User: The target is a winged helix-turn-helix domain-containing protein from Halobacteriales: MNSEDLQQSDREILRELRKGRCTPAALTDWTNLSNQTIHNRLNVLVAAGHVEKIHKSGLYQLIDDPERLKEGQ

The starting binder is a nanobody, numbered sequentially rather than by an antibody scheme: QVQLQESGGGLVQAGGSLRLSCAVSGSISSINDMDWYRQAPGKQRELVASLLRGGYTDYADSVKGRFTITRDNAKNTVYLQMNSLKPEDTAVYYCHAYRLYATRPPSADEYWGQGTQVTVSS

Predicted starting complex, target first:
Amino acid sequence: MNSEDLQQSDREILRELRKGRCTPAALTDWTNLSNQTIHNRLNVLVAAGHVEKIHKSGLYQLIDDPERLKEGQ
Amino acid sequence: QVQLQESGGGLVQAGGSLRLSCAVSGSISSINDMDWYRQAPGKQRELVASLLRGGYTDYADSVKGRFTITRDNAKNTVYLQMNSLKPEDTAVYYCHAYRLYATRPPSADEYWGQGTQVTVSS
């Protein structure tokens, strides 16, 4: 997905993922988002290839930032 | 440069305890993302415990309530306290550090120790 498709909740989650790996529990403390919103948006970001779930218990990392400029595209 | 050295492994009877240590050298005070992985012979390496920035932790279901990851910032050392050990916990345990660089595009460094053997006998 491109930056135009991002919701404000996505931008808050991505801000934290730029600082390091996150769990949904940590994201509820670092953002003002509900647990349900965080899980829903993480699923979207994973499906779009921007975020990877690196453990089934819910450890997530950024692998492709949709808000970063892509030179030569 | 960051280097990781595990210690504290060994042979222990089922129900026993061990504490693994991971000494980190180099520019470590800024690394907040540290993990323990383990790998049994013939199996894929698996994440056991994670320590994230802000002191948040995460654990594999198989070790919840038995293992605890902690950090001593003064000693630049991460620990894995392993209680109520089972034969199924037998593996080589690896310390791992993850450092994200929020560049364009983002990049990450991963650092691995050489591992320490834990053997749990029944």

Where does it sit?

Expert: It covers target helices bearing E16, D29 and W30, the loop around R21, and the strands and loops from H55 to R68. All structures and binding outcomes here are computed, and none is measured.

User: What does D33P+Y98I do to the binder? D33 in CDR1 forms a salt bridge with target R21, and Y98 in CDR3 lies against target R21 and Q61.

Expert: Predicted binding is greatly reduced, so the starting design stays. The variant has no reliable placement on the target. Removing both a charge and a ring beside that arginine may be responsible, but their effects cannot be separated.

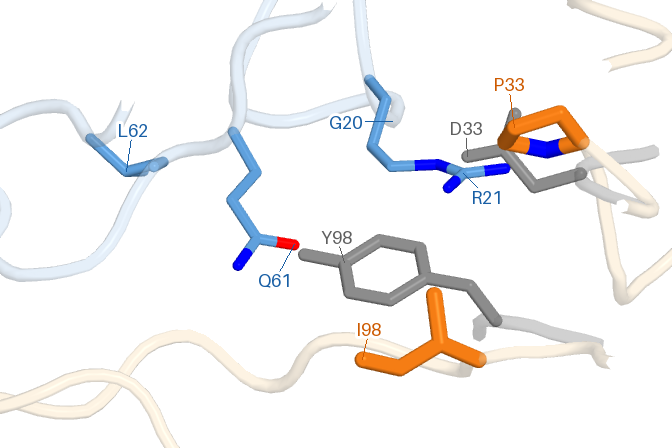
D33P+Y98I is overlaid on the earlier pose near target R21 and Q61, with old side chains gray, new ones orange and target residues blue. Only one of the repeated predictions is pictured each time, with dashes for its possible hydrogen bonds; a bond that most other predictions lack is treated as absent in the text.

User: What about Y101L+R104E in CDR3? Y101 has no steady contact, while R104 rests against the similarly positive target R68.

Expert: The modelled interaction gets stronger, making this the running best. Binder E104 forms a salt bridge with target K70, despite sitting near target D64, and binder L101 remains out of steady contact. Relief of charge repulsion is a plausible cause, although neither substitution is tested alone.

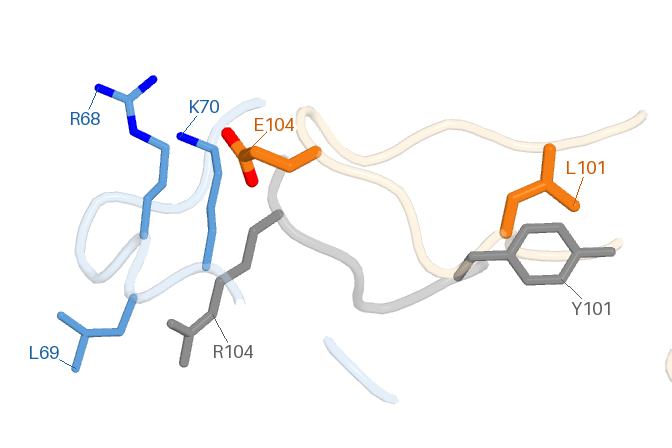
Y101L+R104E is shown with target R68, L69 and K70.

User: And D58L in CDR2? The aspartate touches target T23 and hydrogen-bonds to target S57.

Expert: It is predicted to strengthen binding and is carried forward. Leucine gives up the hydrogen bond but spreads across target T23, S57, G58 and L59. This uncharged patch probably prefers nonpolar cover to a carboxylate, which is costly to strip of water.

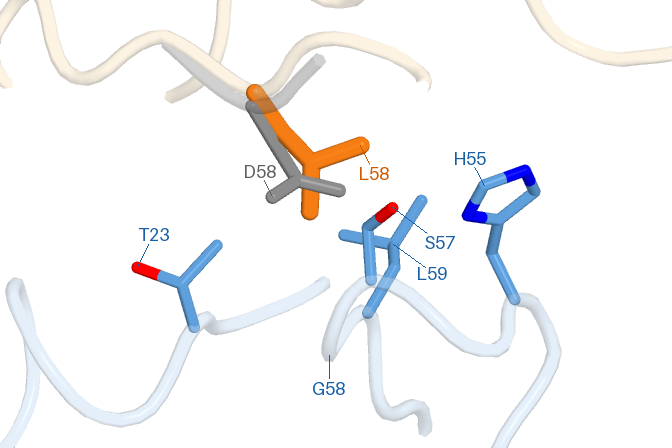
D58L is shown with target T23, S57, G58 and L59.

User: What if that leucine, lying across target T23 and S57 to L59, is replaced through L58Y?

Expert: This is expected to hurt, so leucine stays. Tyrosine reaches target H55 and hydrogen-bonds to it, but loses target G58. Accommodating the hydroxyl may pull the ring into a poorer fit.

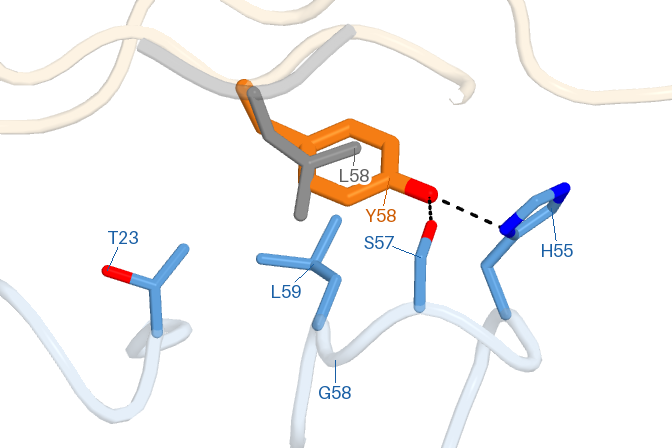
L58Y is shown with target T23, H55, G58 and L59.

User: How does D33N fare? The aspartate still lies against target R21 in a salt bridge.

Expert: The modelled interaction gets much weaker, and D33 is kept. Asparagine only grazes the arginine. Since it is nearly the same size as aspartate, the missing negative charge is the likely cause.

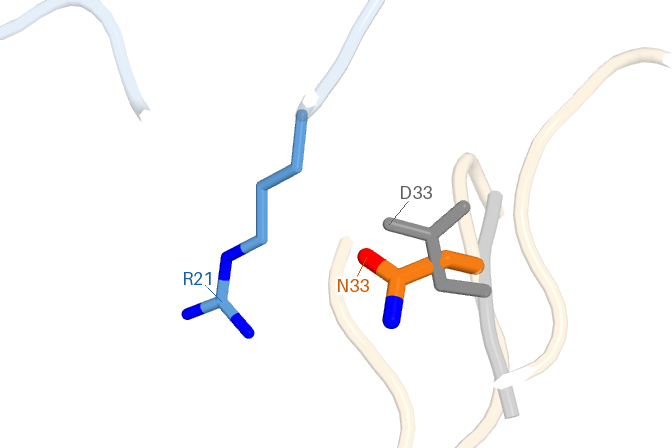
D33N is shown with target R21.

User: What about Y56K in CDR2? The tyrosine contacts target A26, D29 and W30, with a hydrogen bond to D29.

Expert: It is predicted to diminish binding sharply and is dropped. No dependable pose emerges. Lysine could in principle pair with target D29, but a flexible charged chain probably cannot replace a flat ring against this helix.

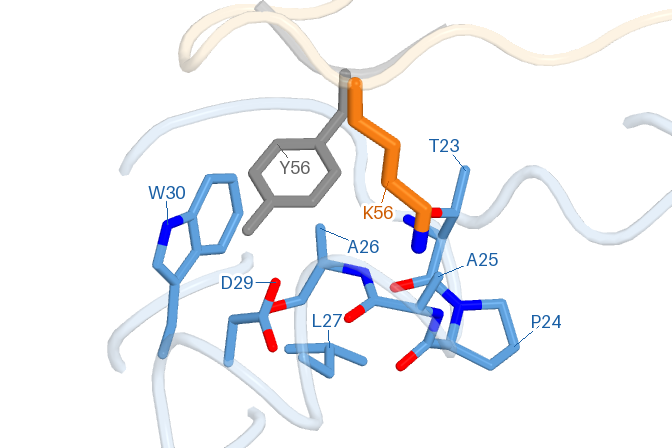
Y56K is overlaid on the earlier pose near target A26, D29 and W30.

User: And L52K, also in CDR2, where leucine touches target L59?

Expert: Predicted binding is severely reduced, so L52 remains. Again, the binder's placement is uncertain. Lysine would bring a positive charge into a greasy contact close to target R21, which is probably unfavorable on both counts.

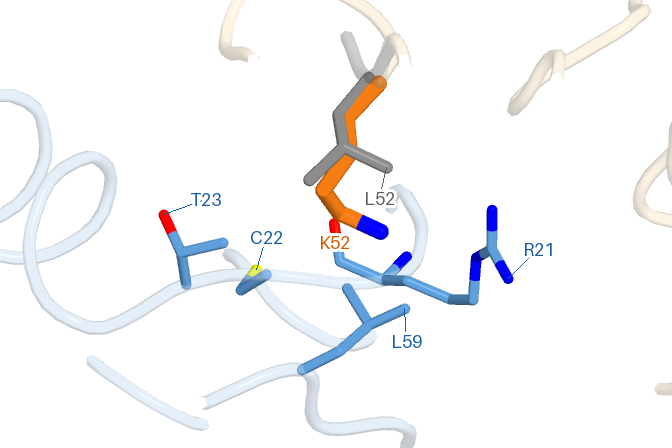
L52K is overlaid on the earlier pose near target R21 and L59.

User: What does L58F do? The leucine covers target T23, S57, G58 and L59.

Expert: Predicted binding is improved, giving a new running best. Phenylalanine retains those contacts and adds target H55. In the binder's framework, L47 gains a backbone hydrogen bond to target H55, and D61 gains hydrogen bonds to target S57, though binder N32 loses one to target K19. The comparison with tyrosine suggests that the patch suits a ring without a hydroxyl.

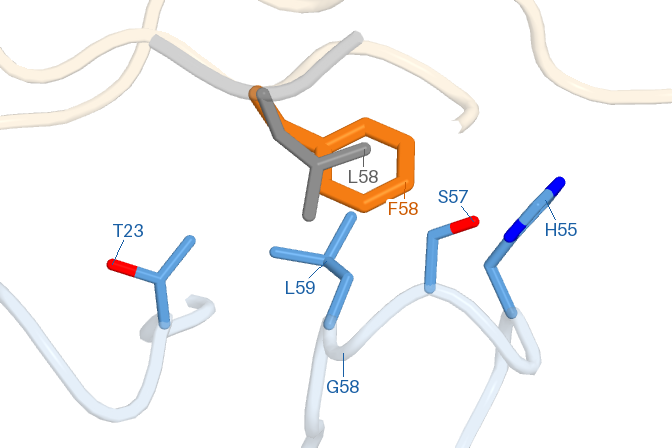
L58F is shown with target T23, H55, S57, G58 and L59.

User: What about N32K+R53Y? N32 in CDR1 just brushes target K19. R53 in CDR2 makes a salt bridge to target E16, hydrogen-bonds to its backbone, and lies along target K19 and W30.

Expert: The pair is expected to hurt badly and is discarded. Binder Y53 still meets target K19 and W30 but loses E16, while binder K32 finds no steady partner. The lost salt bridge is a likely contributor, though the lysine may matter too.

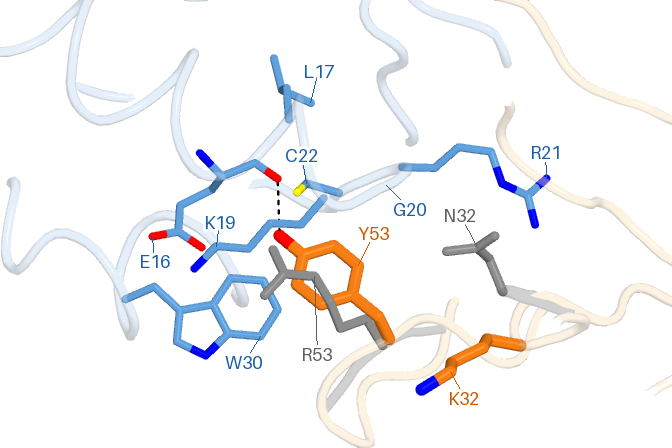
N32K+R53Y is shown with target E16, K19 and W30.

User: And P106V in CDR3? Proline nestles against target L62 and I63.

Expert: The modelled interaction gets weaker, so proline stays. Valine makes only marginal contact with target L62. Proline's rigid ring may hold the loop in a shape that reaches this surface.

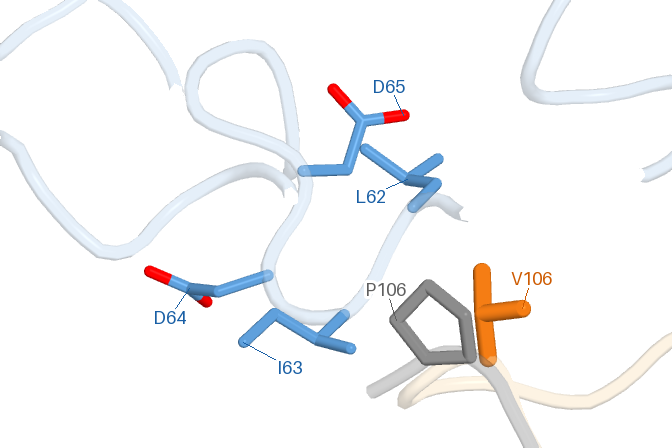
P106V is shown with target L62 and I63.

User: What does R53S do alone, given the arginine's contacts with target E16, K19 and W30?

Expert: It is predicted to weaken binding greatly, and R53 is retained. Serine loses target E16 and scarcely reaches the other two. Together with the tyrosine variant, this suggests that the position needs both length and positive charge, even with target K19 nearby.

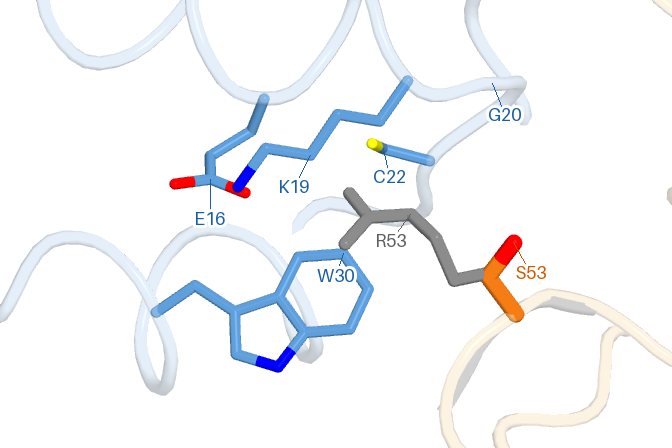
R53S is shown with target E16, K19 and W30.

User: What about L52Y+Y56L? L52 meets target L59, and Y56 lies against target A26, D29 and W30.

Expert: Predicted binding is heavily reduced, leaving the running best as it is. The variant finds no well-defined pose. Crowding at binder position 52 or loss of the ring and hydroxyl at 56 could each explain it.

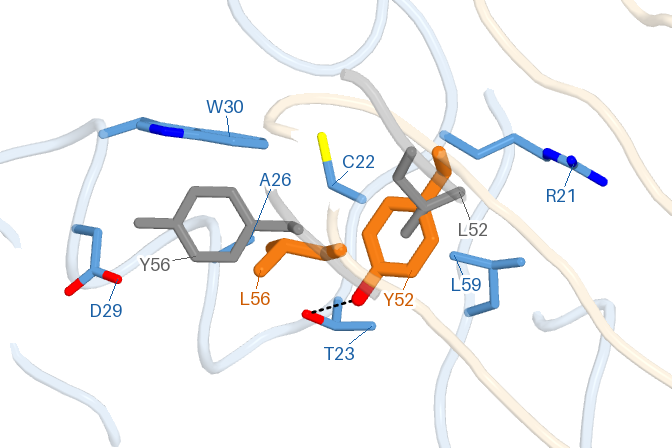
L52Y+Y56L is shown with target A26, D29, W30 and L59.

User: And Y98W? The tyrosine now rests on target R21 and hydrogen-bonds to target Q61.

Expert: This is predicted to boost binding and becomes the running best. Tryptophan loses the hydrogen bond but touches both residues and adds target G20. Its larger ring probably covers the loop better, and aromatic faces pair well with arginine.

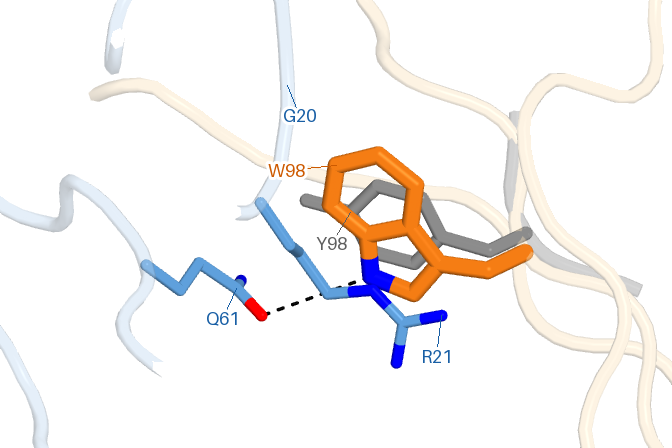
Y98W is shown with target G20, R21 and Q61.

User: With W98 present, what does F58L do? Phenylalanine spans target T23, H55 and S57 to L59.

Expert: The reversal is predicted to weaken binding, so F58 stays. Leucine falls short of target H55, and the hydrogen bonds from binder L47 and D61 disappear. The ring therefore seems to help seat the neighboring framework as well.

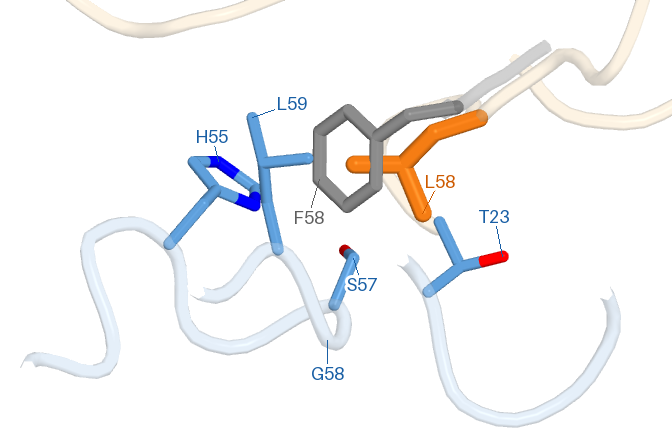
F58L is shown with target T23, H55, S57 and L59.

User: What about S50F+G54L in CDR2? S50 only skims target R21 and L59, as G54 does target W30.

Expert: The modelled interaction gets far weaker, and neither is kept. Binder F50 meets target T23 and L59, and binder L54 meets target W30. However, binder F58 loses target T23 and H55, and binder L47 loses its hydrogen bond. The added bulk seems to displace existing contacts, though the share of each substitution is unclear.

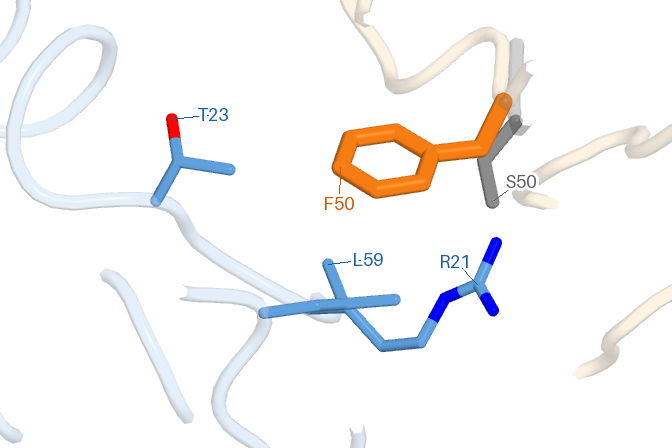
S50F is shown with target R21, T23 and L59.

User: And D33N+Y56N? D33 pairs with target R21, while Y56 contacts target A26, D29 and W30.

Expert: It is expected to hurt greatly and is set aside. No trustworthy pose is found. D33N alone already carries a large predicted cost, so this says little about asparagine at 56.

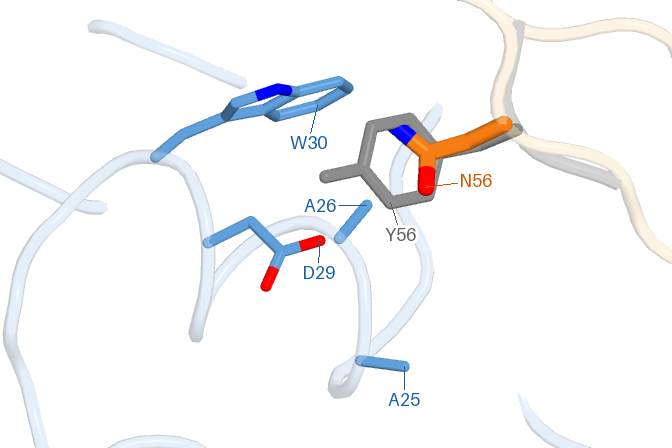
Y56N is shown with target A26, D29 and W30.

User: What does L100S+E104W do in CDR3? L100 touches target K19, and E104 now forms salt bridges with target R68 and K70.

Expert: Predicted binding is strongly reduced, so both original residues stay. Binder S100 has no steady contact, and binder W98 loses target G20. Binder W104 lies against target D64, D65, R68 and K70 but cannot form salt bridges. Broader contact may be a poor trade for charge pairing, though L100S could also contribute.

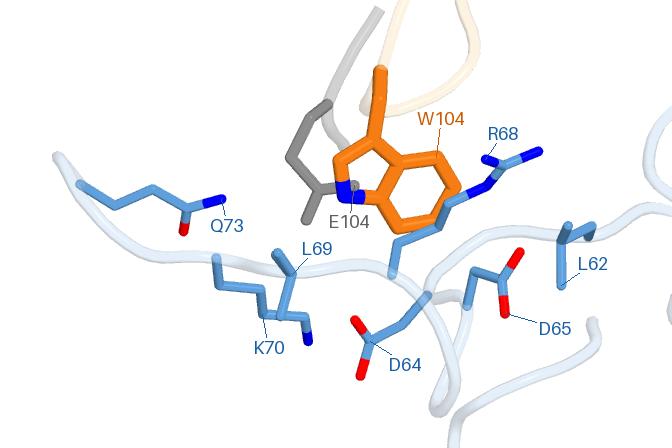
E104W is shown with target D64, D65, R68 and K70.

User: And D35A in CDR1? This aspartate also forms a salt bridge with target R21.

Expert: It is predicted to diminish binding greatly and is not kept. Alanine makes no steady contact, and binder D33 loses its own salt bridge to the arginine. The two aspartates appear to hold target R21 together.

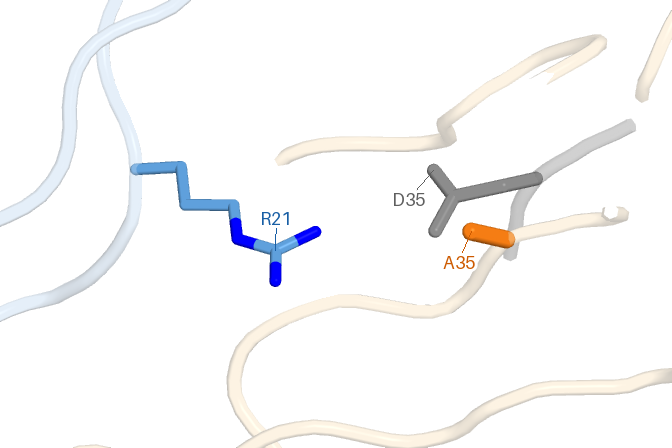
D35A is shown with target R21.

User: Which design is best overall?

Expert: The one with D58F+Y98W+Y101L+R104E relative to the start. Its predicted binding is greatly improved, and its interface is modelled with confidence: QVQLQESGGGLVQAGGSLRLSCAVSGSISSINDMDWYRQAPGKQRELVASLLRGGYTFYADSVKGRFTITRDNAKNTVYLQMNSLKPEDTAVYYCHAWRLLATEPPSADEYWGQGTQVTVSS

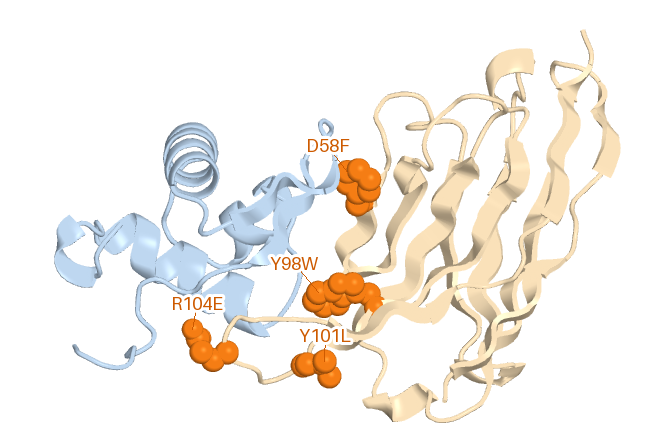
The final complex shows the target in pale blue, the binder in pale orange and the changed side chains as orange spheres.

User: What does this target want from a binder?

Expert: The predictions favor surrounding target R21 with aspartates at binder 33 and 35 and a broad ring, tryptophan, at 98. Along the target's helices, they favor binder R53 reaching E16 and binder Y56 lying against A26, D29 and W30. The patch around target T23, H55 and L59 suits phenylalanine at binder 58, with leucine nearby at 52. In CDR3, they favor P106 against target L62 and I63 and, less certainly, glutamate at 104 facing target R68 and K70.

They disfavor neutralizing either CDR1 aspartate, shortening binder R53, placing lysine at 52 or 56, adding a ring hydroxyl at 58, and enlarging 50 and 54 together.